Client: How can a binder grip a site where greasy side chains lie among charged and polar ones that are content in water? My target is a FAS1 domain-containing protein from Hymenobacteraceae, possibly just one domain of it.

Target sequence: MCLWGQLRTDAQSLTAKLAATASITNQSLGEGIAQKNQLLLDMVTKAGLMPILSNGEEYTLFAPSASALTHHQNDSPDQLKTYLEQHIVKGSLTTEDLKDGADLKTINGNSLRICRKKGELLVSGVKLAKSDQRYLNGVWHQLNGSFQASKSTF

The starting minibinder, of 88 residues: MSEREEKSQLMLKLVKQGKDKFEEKIREIKATGSKEAIKLALKEMLEFLRFLELSYKYHRPFLSKEQREYVEKVIQKAKEELKKESLS

The two are predicted to dock like this:
Amino acid sequence: MCLWGQLRTDAQSLTAKLAATASITNQSLGEGIAQKNQLLLDMVTKAGLMPILSNGEEYTLFAPSASALTHHQNDSPDQLKTYLEQHIVKGSLTTEDLKDGADLKTINGNSLRICRKKGELLVSGVKLAKSDQRYLNGVWHQLNGSFQASKSTF
Amino acid sequence: MSEREEKSQLMLKLVKQGKDKFEEKIREIKATGSKEAIKLALKEMLEFLRFLELSYKYHRPFLSKEQREYVEKVIQKAKEELKKESLS
């Protein structure tokens, strides 16, 4: 008898208990954006990124801090797209998946270097304020800043 | 552009993105014989629809009565399409 569903059922049961305690964990990344940060919601909408984040694939969002977002709130749609895409990696990557010395490729092709020193995890030189926030289609890591303020090639 | 005008235009842009996704997924559902592909397309539609409802809740105070009626009509149509396709 194949009880593949039993192993998934046990994991889903734990997830359901966590979701009942914190209802936003039972949501997609898009719903999380709408719930957590109205400025981020507006920026992602202006950049045209919501259809991408709802395309049936899994993503990891390294969400910029609120203060970092305000520096970009008046960027053009194209500038916002470039900025925000540098914070999105394909796949559901937890901190356990972020190995020291690894490079993560963002959805716009940029590279994020993982560094672990003395219990400190840095992603492209930026600390995680809160990590491993699981969503239906991915993982949310809250940054203490952001990866870039401007275009990378200059 | 005023804050009200900017917020209302962002909501309408999001509704347009949602309509385009819903139409794309309905076309994919009608073109495929795969139950797995249909299930995935329905999941994508549902995820965007739930996001759209949350975004509408946030943007509603900035919309005119006519804009609210339009957005609600798009949302309701998407719910009906999702229900119809999930029951077939």

Consultant: It has to cover nonpolar surface while leaving polar groups either a partner or access to water. This binder lays two helices across the target's helices and loops. Every structure and binding verdict here comes from computation, not experiment.

Client: The first trial is E47W, in binder helix 2. What happens?

Consultant: Predicted affinity increases. The glutamate only grazes target N137, whereas tryptophan rests against the target's loop residues S28, L136 and N137. Its broad ring probably covers surface that was going unused. This variant becomes the working design.

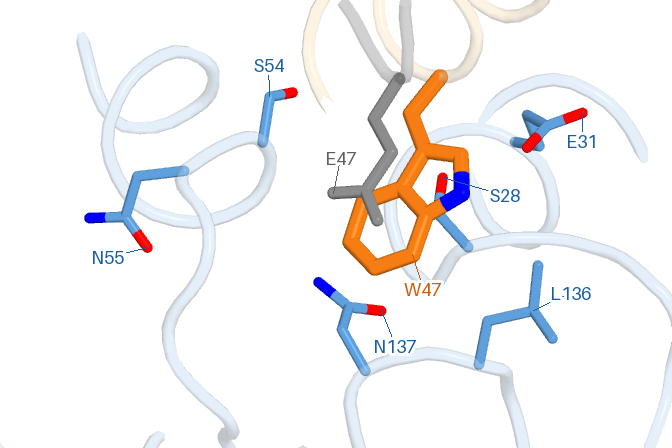
E47W near target S28, E31, S54, N55, L136 and N137, with the old side chain gray, the new one orange and target residues blue. Throughout, dashed lines are the polar contacts of just the one model drawn; the text counts only contacts that most of the models share.

Client: And R50H, a turn along that helix?

Consultant: It ranks far worse, so R50 stays. Arginine forms a salt bridge with target E31 and a hydrogen bond to the backbone of target N26. Histidine still touches E31 but makes neither bond, presumably because it is shorter and mostly uncharged.

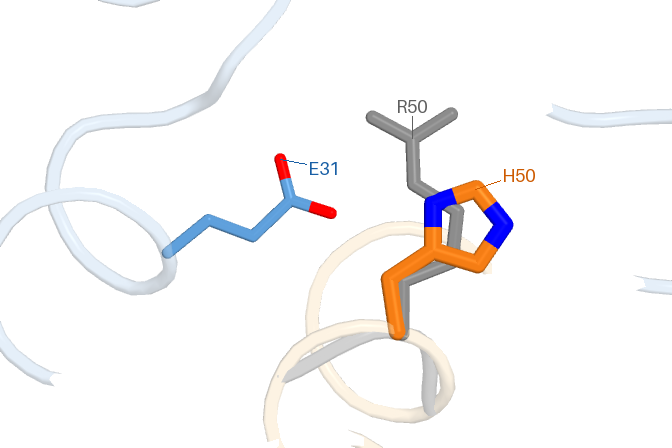
R50H beside target E31, with the old binder laid onto the new pose.

Client: What does K21F do in helix 1?

Consultant: Predicted affinity increases greatly. Lysine hardly reaches target S54 and N55, while phenylalanine settles against target P51 and S54. Proline offers an aromatic ring a good nonpolar surface, which may outweigh the contacts that binder L14 and Q17 lose. K21F joins the working design.

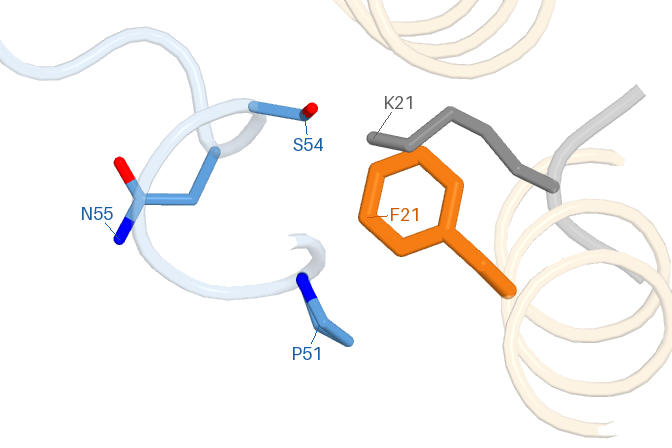
K21F with target P51, S54 and N55.

Client: How does F48L fare in helix 2?

Consultant: The variant ranks worse, and F48 is kept. Phenylalanine spans target M50, P51 and S54, but leucine reaches only M50. Although other contacts appear nearby, the smaller side chain seems to cover too little of this patch.

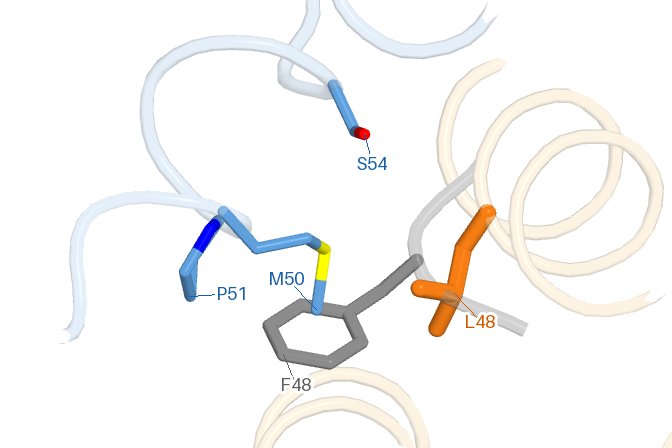
F48L with target M50, P51 and S54.

Client: What about Y58Q+H59S, farther along helix 2?

Consultant: Predicted affinity decreases sharply, so neither is adopted. Tyrosine's packing against target Q38 gives way to a glutamine hydrogen bond with the backbone of target A34. Histidine's hydrogen bond to target D42 disappears, and serine finds no lasting partner. Either loss could matter, and the trial cannot separate them.

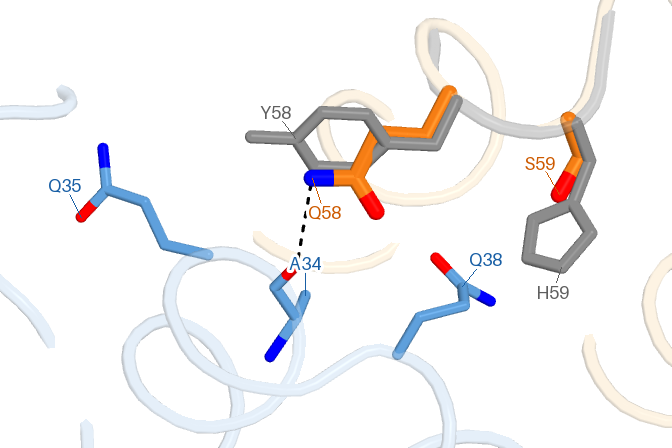
Y58Q+H59S with target A34, Q35 and Q38, the old binder overlaid on the new pose.

Client: Back at binder position 21, how does F21W compare?

Consultant: It ranks worse, leaving F21 in place. Tryptophan holds on to target P51 but loses S54, and binder F48 also loses its contact with P51. The bulkier ring may disturb how these neighbors share the patch.

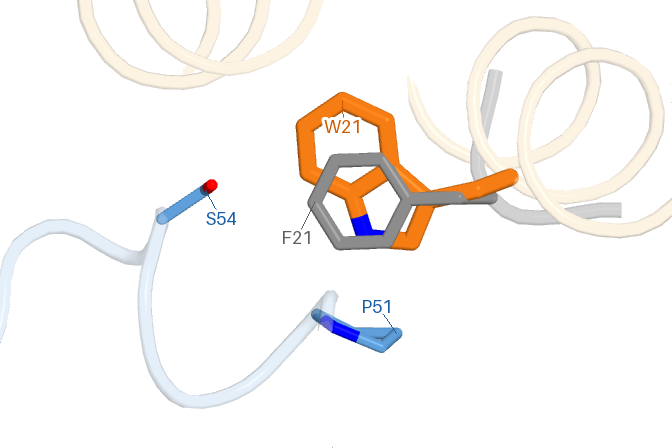
F21W beside target P51 and S54.

Client: What comes of L54A in helix 2?

Consultant: A large decrease in predicted affinity. Leucine lies against E31, A34 and Q35 on a target helix, while alanine only brushes the first two. Even polar residues have carbon stretches to pack against, and a methyl group is probably too short to use them. L54 stays.

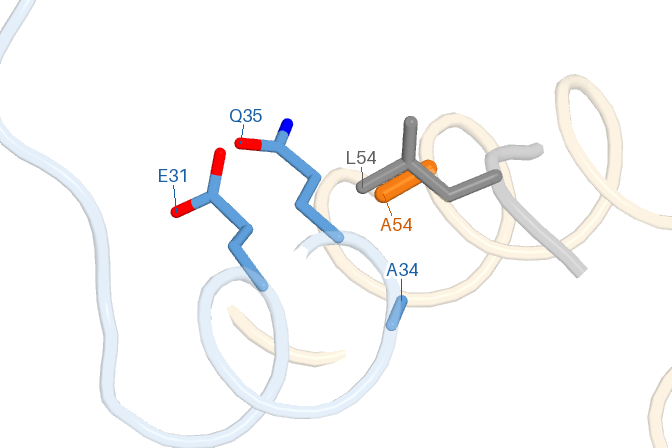
L54A with target E31, A34 and Q35.

Client: And K13L+F51V, with one substitution in each helix?

Consultant: Together they rank better, and both enter the working design. At binder position 13, lysine's contact with target K46 is replaced by leucine's with T45, possibly easing repulsion between positive charges. At 51, valine keeps target G30 and M50, gives up A34 and L41, and adds E31. Elsewhere, binder L14 regains target M50, and binder K25 forms a hydrogen bond to target N55. The helices may seat more comfortably, but neither substitution can be credited alone.

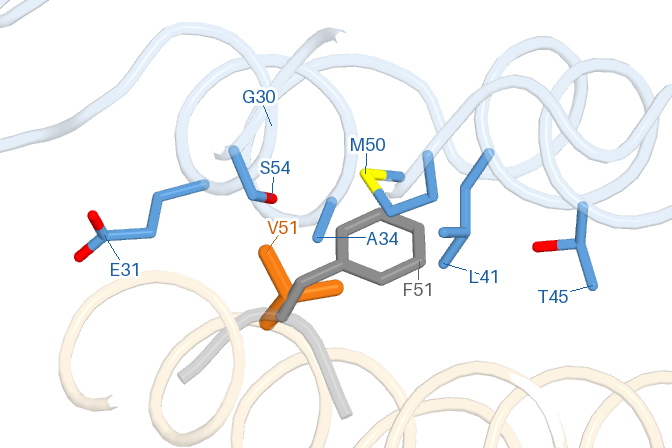
F51V among target G30, E31, A34, L41, T45, M50 and S54.

Client: What does the same exchange do at binder position 48, as F48V?

Consultant: That ranks far worse and is dropped. The binder's pose shifts: where phenylalanine covers target M50, P51 and S54, valine ends up against the target's A11, L14 and T15. Binder F21, K25 and W47 lose contacts too, suggesting that the ring at 48 helps hold the whole arrangement.

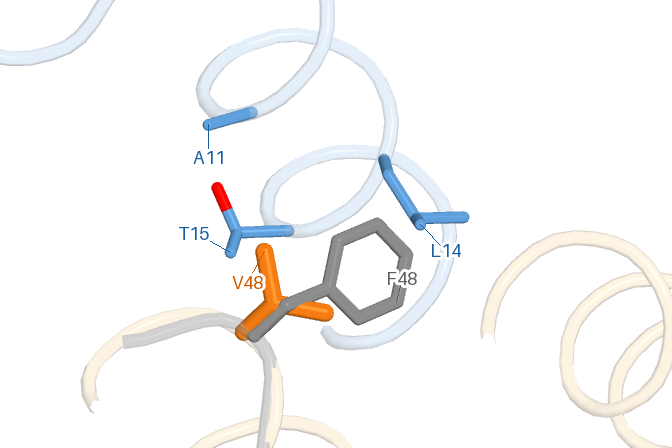
F48V with target A11, L14 and T15, the old binder laid onto the new pose.

Client: How about L54F?

Consultant: Predicted affinity is essentially unchanged, so leucine remains. Phenylalanine meets the same target residues, E31, A34 and Q35. Taken with alanine, this suggests the position needs enough bulk to reach the target helix, and that leucine already supplies it.

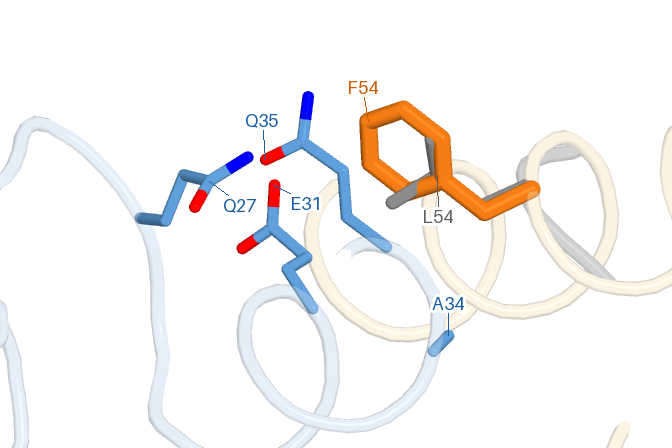
L54F with target Q27, E31, A34 and Q35.

Client: What happens with E44F, earlier in helix 2?

Consultant: It ranks about level with the working design, which keeps E44. Both side chains lie against target N55 and G56, but phenylalanine cannot make glutamate's hydrogen bond to the G56 backbone. That bond may be worth little in competition with water.

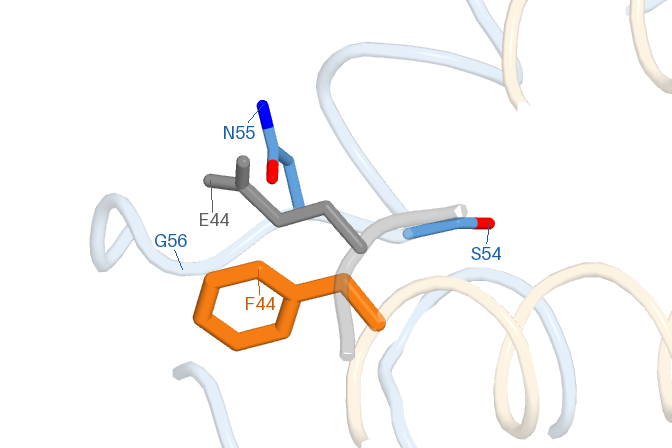
E44F beside target S54, N55 and G56.

Client: And L14N, in the binder's first helix?

Consultant: The ranking hardly moves, and leucine is retained. Asparagine keeps the contact with target T45 but loses target M50. One might expect a cost for giving up nonpolar packing, and the contacts don't explain its absence.

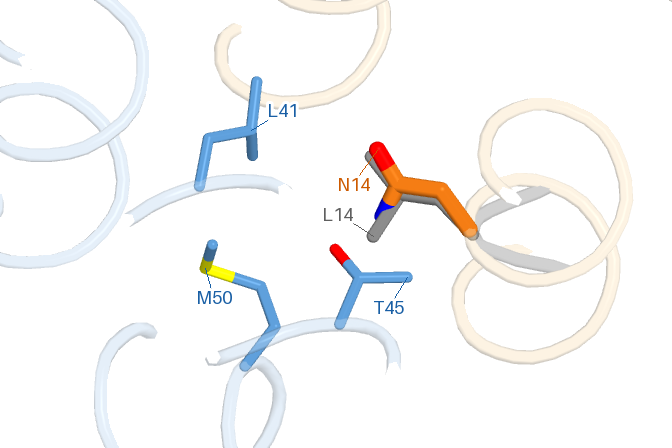
Binder L14N with target L41, T45 and M50.

Client: What is the result of F48W+Y58L?

Consultant: Predicted affinity decreases, and the pair is set aside. Tryptophan covers target M50, P51 and S54 as phenylalanine does, while leucine only skims target A34, Q38 and L41 in place of tyrosine's packing on Q38. Binder F21 and K25 also lose contacts. Crowding at 48, poorer coverage at 58, or both could be responsible.

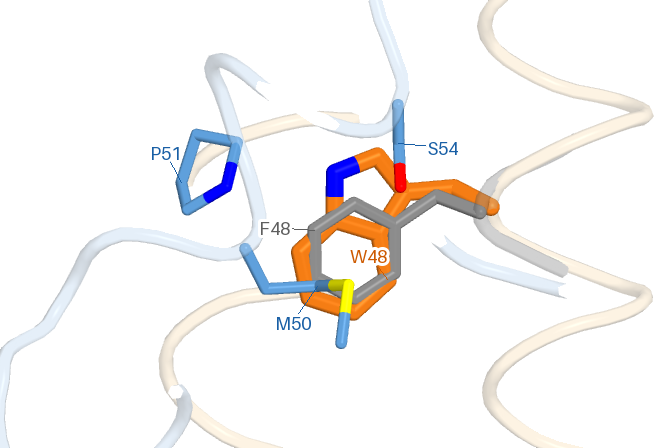
F48W with target M50, P51 and S54, the old binder overlaid on the new pose.

Client: Where does E44L land?

Consultant: About even with the working design, so it isn't carried forward. Leucine touches target G56 but loses N55 and the backbone hydrogen bond, and binder K25 and W47 shed some contacts with that loop. With glutamate, phenylalanine and leucine ranking alike, this position appears tolerant.

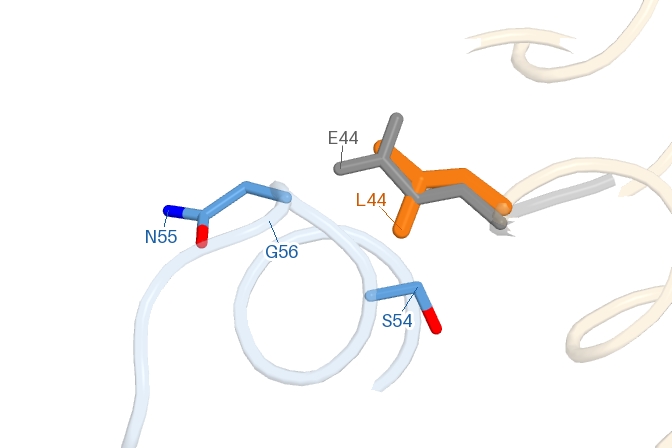
E44L beside target S54, N55 and G56.

Client: What about K25N in helix 1?

Consultant: Predicted affinity holds roughly steady, and K25 stays. Lysine donates a hydrogen bond to target N55, whereas the shorter asparagine has no consistent contact with the target. That bond evidently adds little to the prediction.

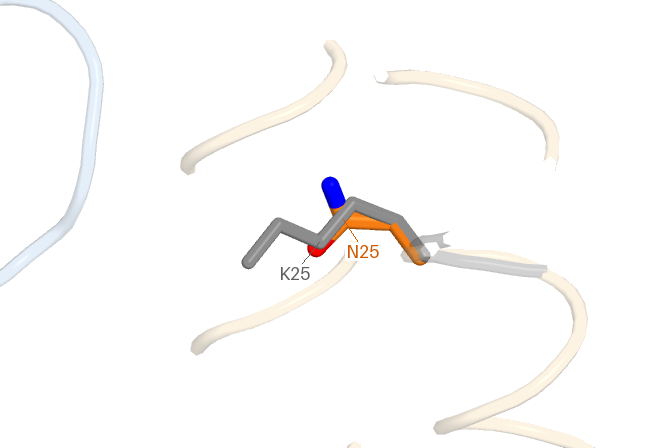
K25N, with the old binder laid onto the new pose and no target residue near enough to draw.

Client: Which design is best overall?

Consultant: The one carrying K13L+K21F+E47W+F51V. It ranks far better than the start, and its interface is predicted with confidence.

Its sequence: MSEREEKSQLMLLLVKQGKDFFEEKIREIKATGSKEAIKLALKEMLWFLRVLELSYKYHRPFLSKEQREYVEKVIQKAKEELKKESLS

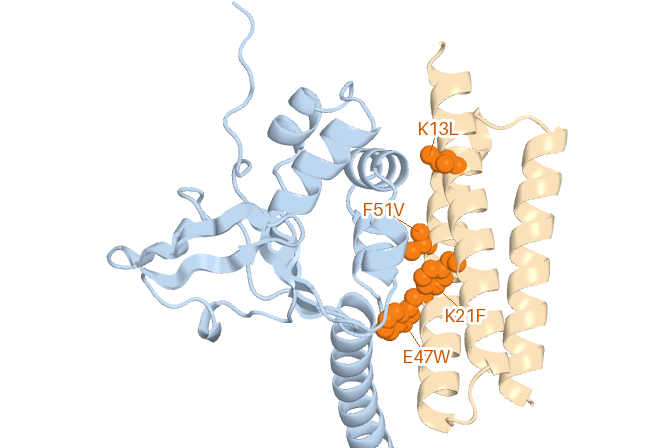
The whole final complex, with the target pale blue, the binder pale orange and the side chains of K13L+K21F+E47W+F51V as orange spheres.

Client: So what does this target want from a binder?

Consultant: The predictions favor aromatic rings of the right size. Phenylalanines at binder positions 21 and 48 together cover the target's M50, P51 and S54 patch, and tryptophan at 47 reaches the target loops bearing S28, L136 and N137. Binder position 54 needs a substantial nonpolar side chain, either leucine or phenylalanine. Binder L13 and V51 are favored as a pair.

Polar chemistry matters as well. The predictions prefer arginine to histidine at binder position 50, facing target E31, although the final model shows packing there without the earlier salt bridge. They also support keeping binder Y58 and H59 against target Q38 and D42, on evidence from combined substitutions only. Binder positions 14, 25 and 44 tolerate the replacements tried.

For predicted affinity, avoid shrinking the binder's side chains at 48 or 54, shortening R50 to histidine, or trimming 58 and 59 together. At 21, avoid both the charged lysine and the larger tryptophan.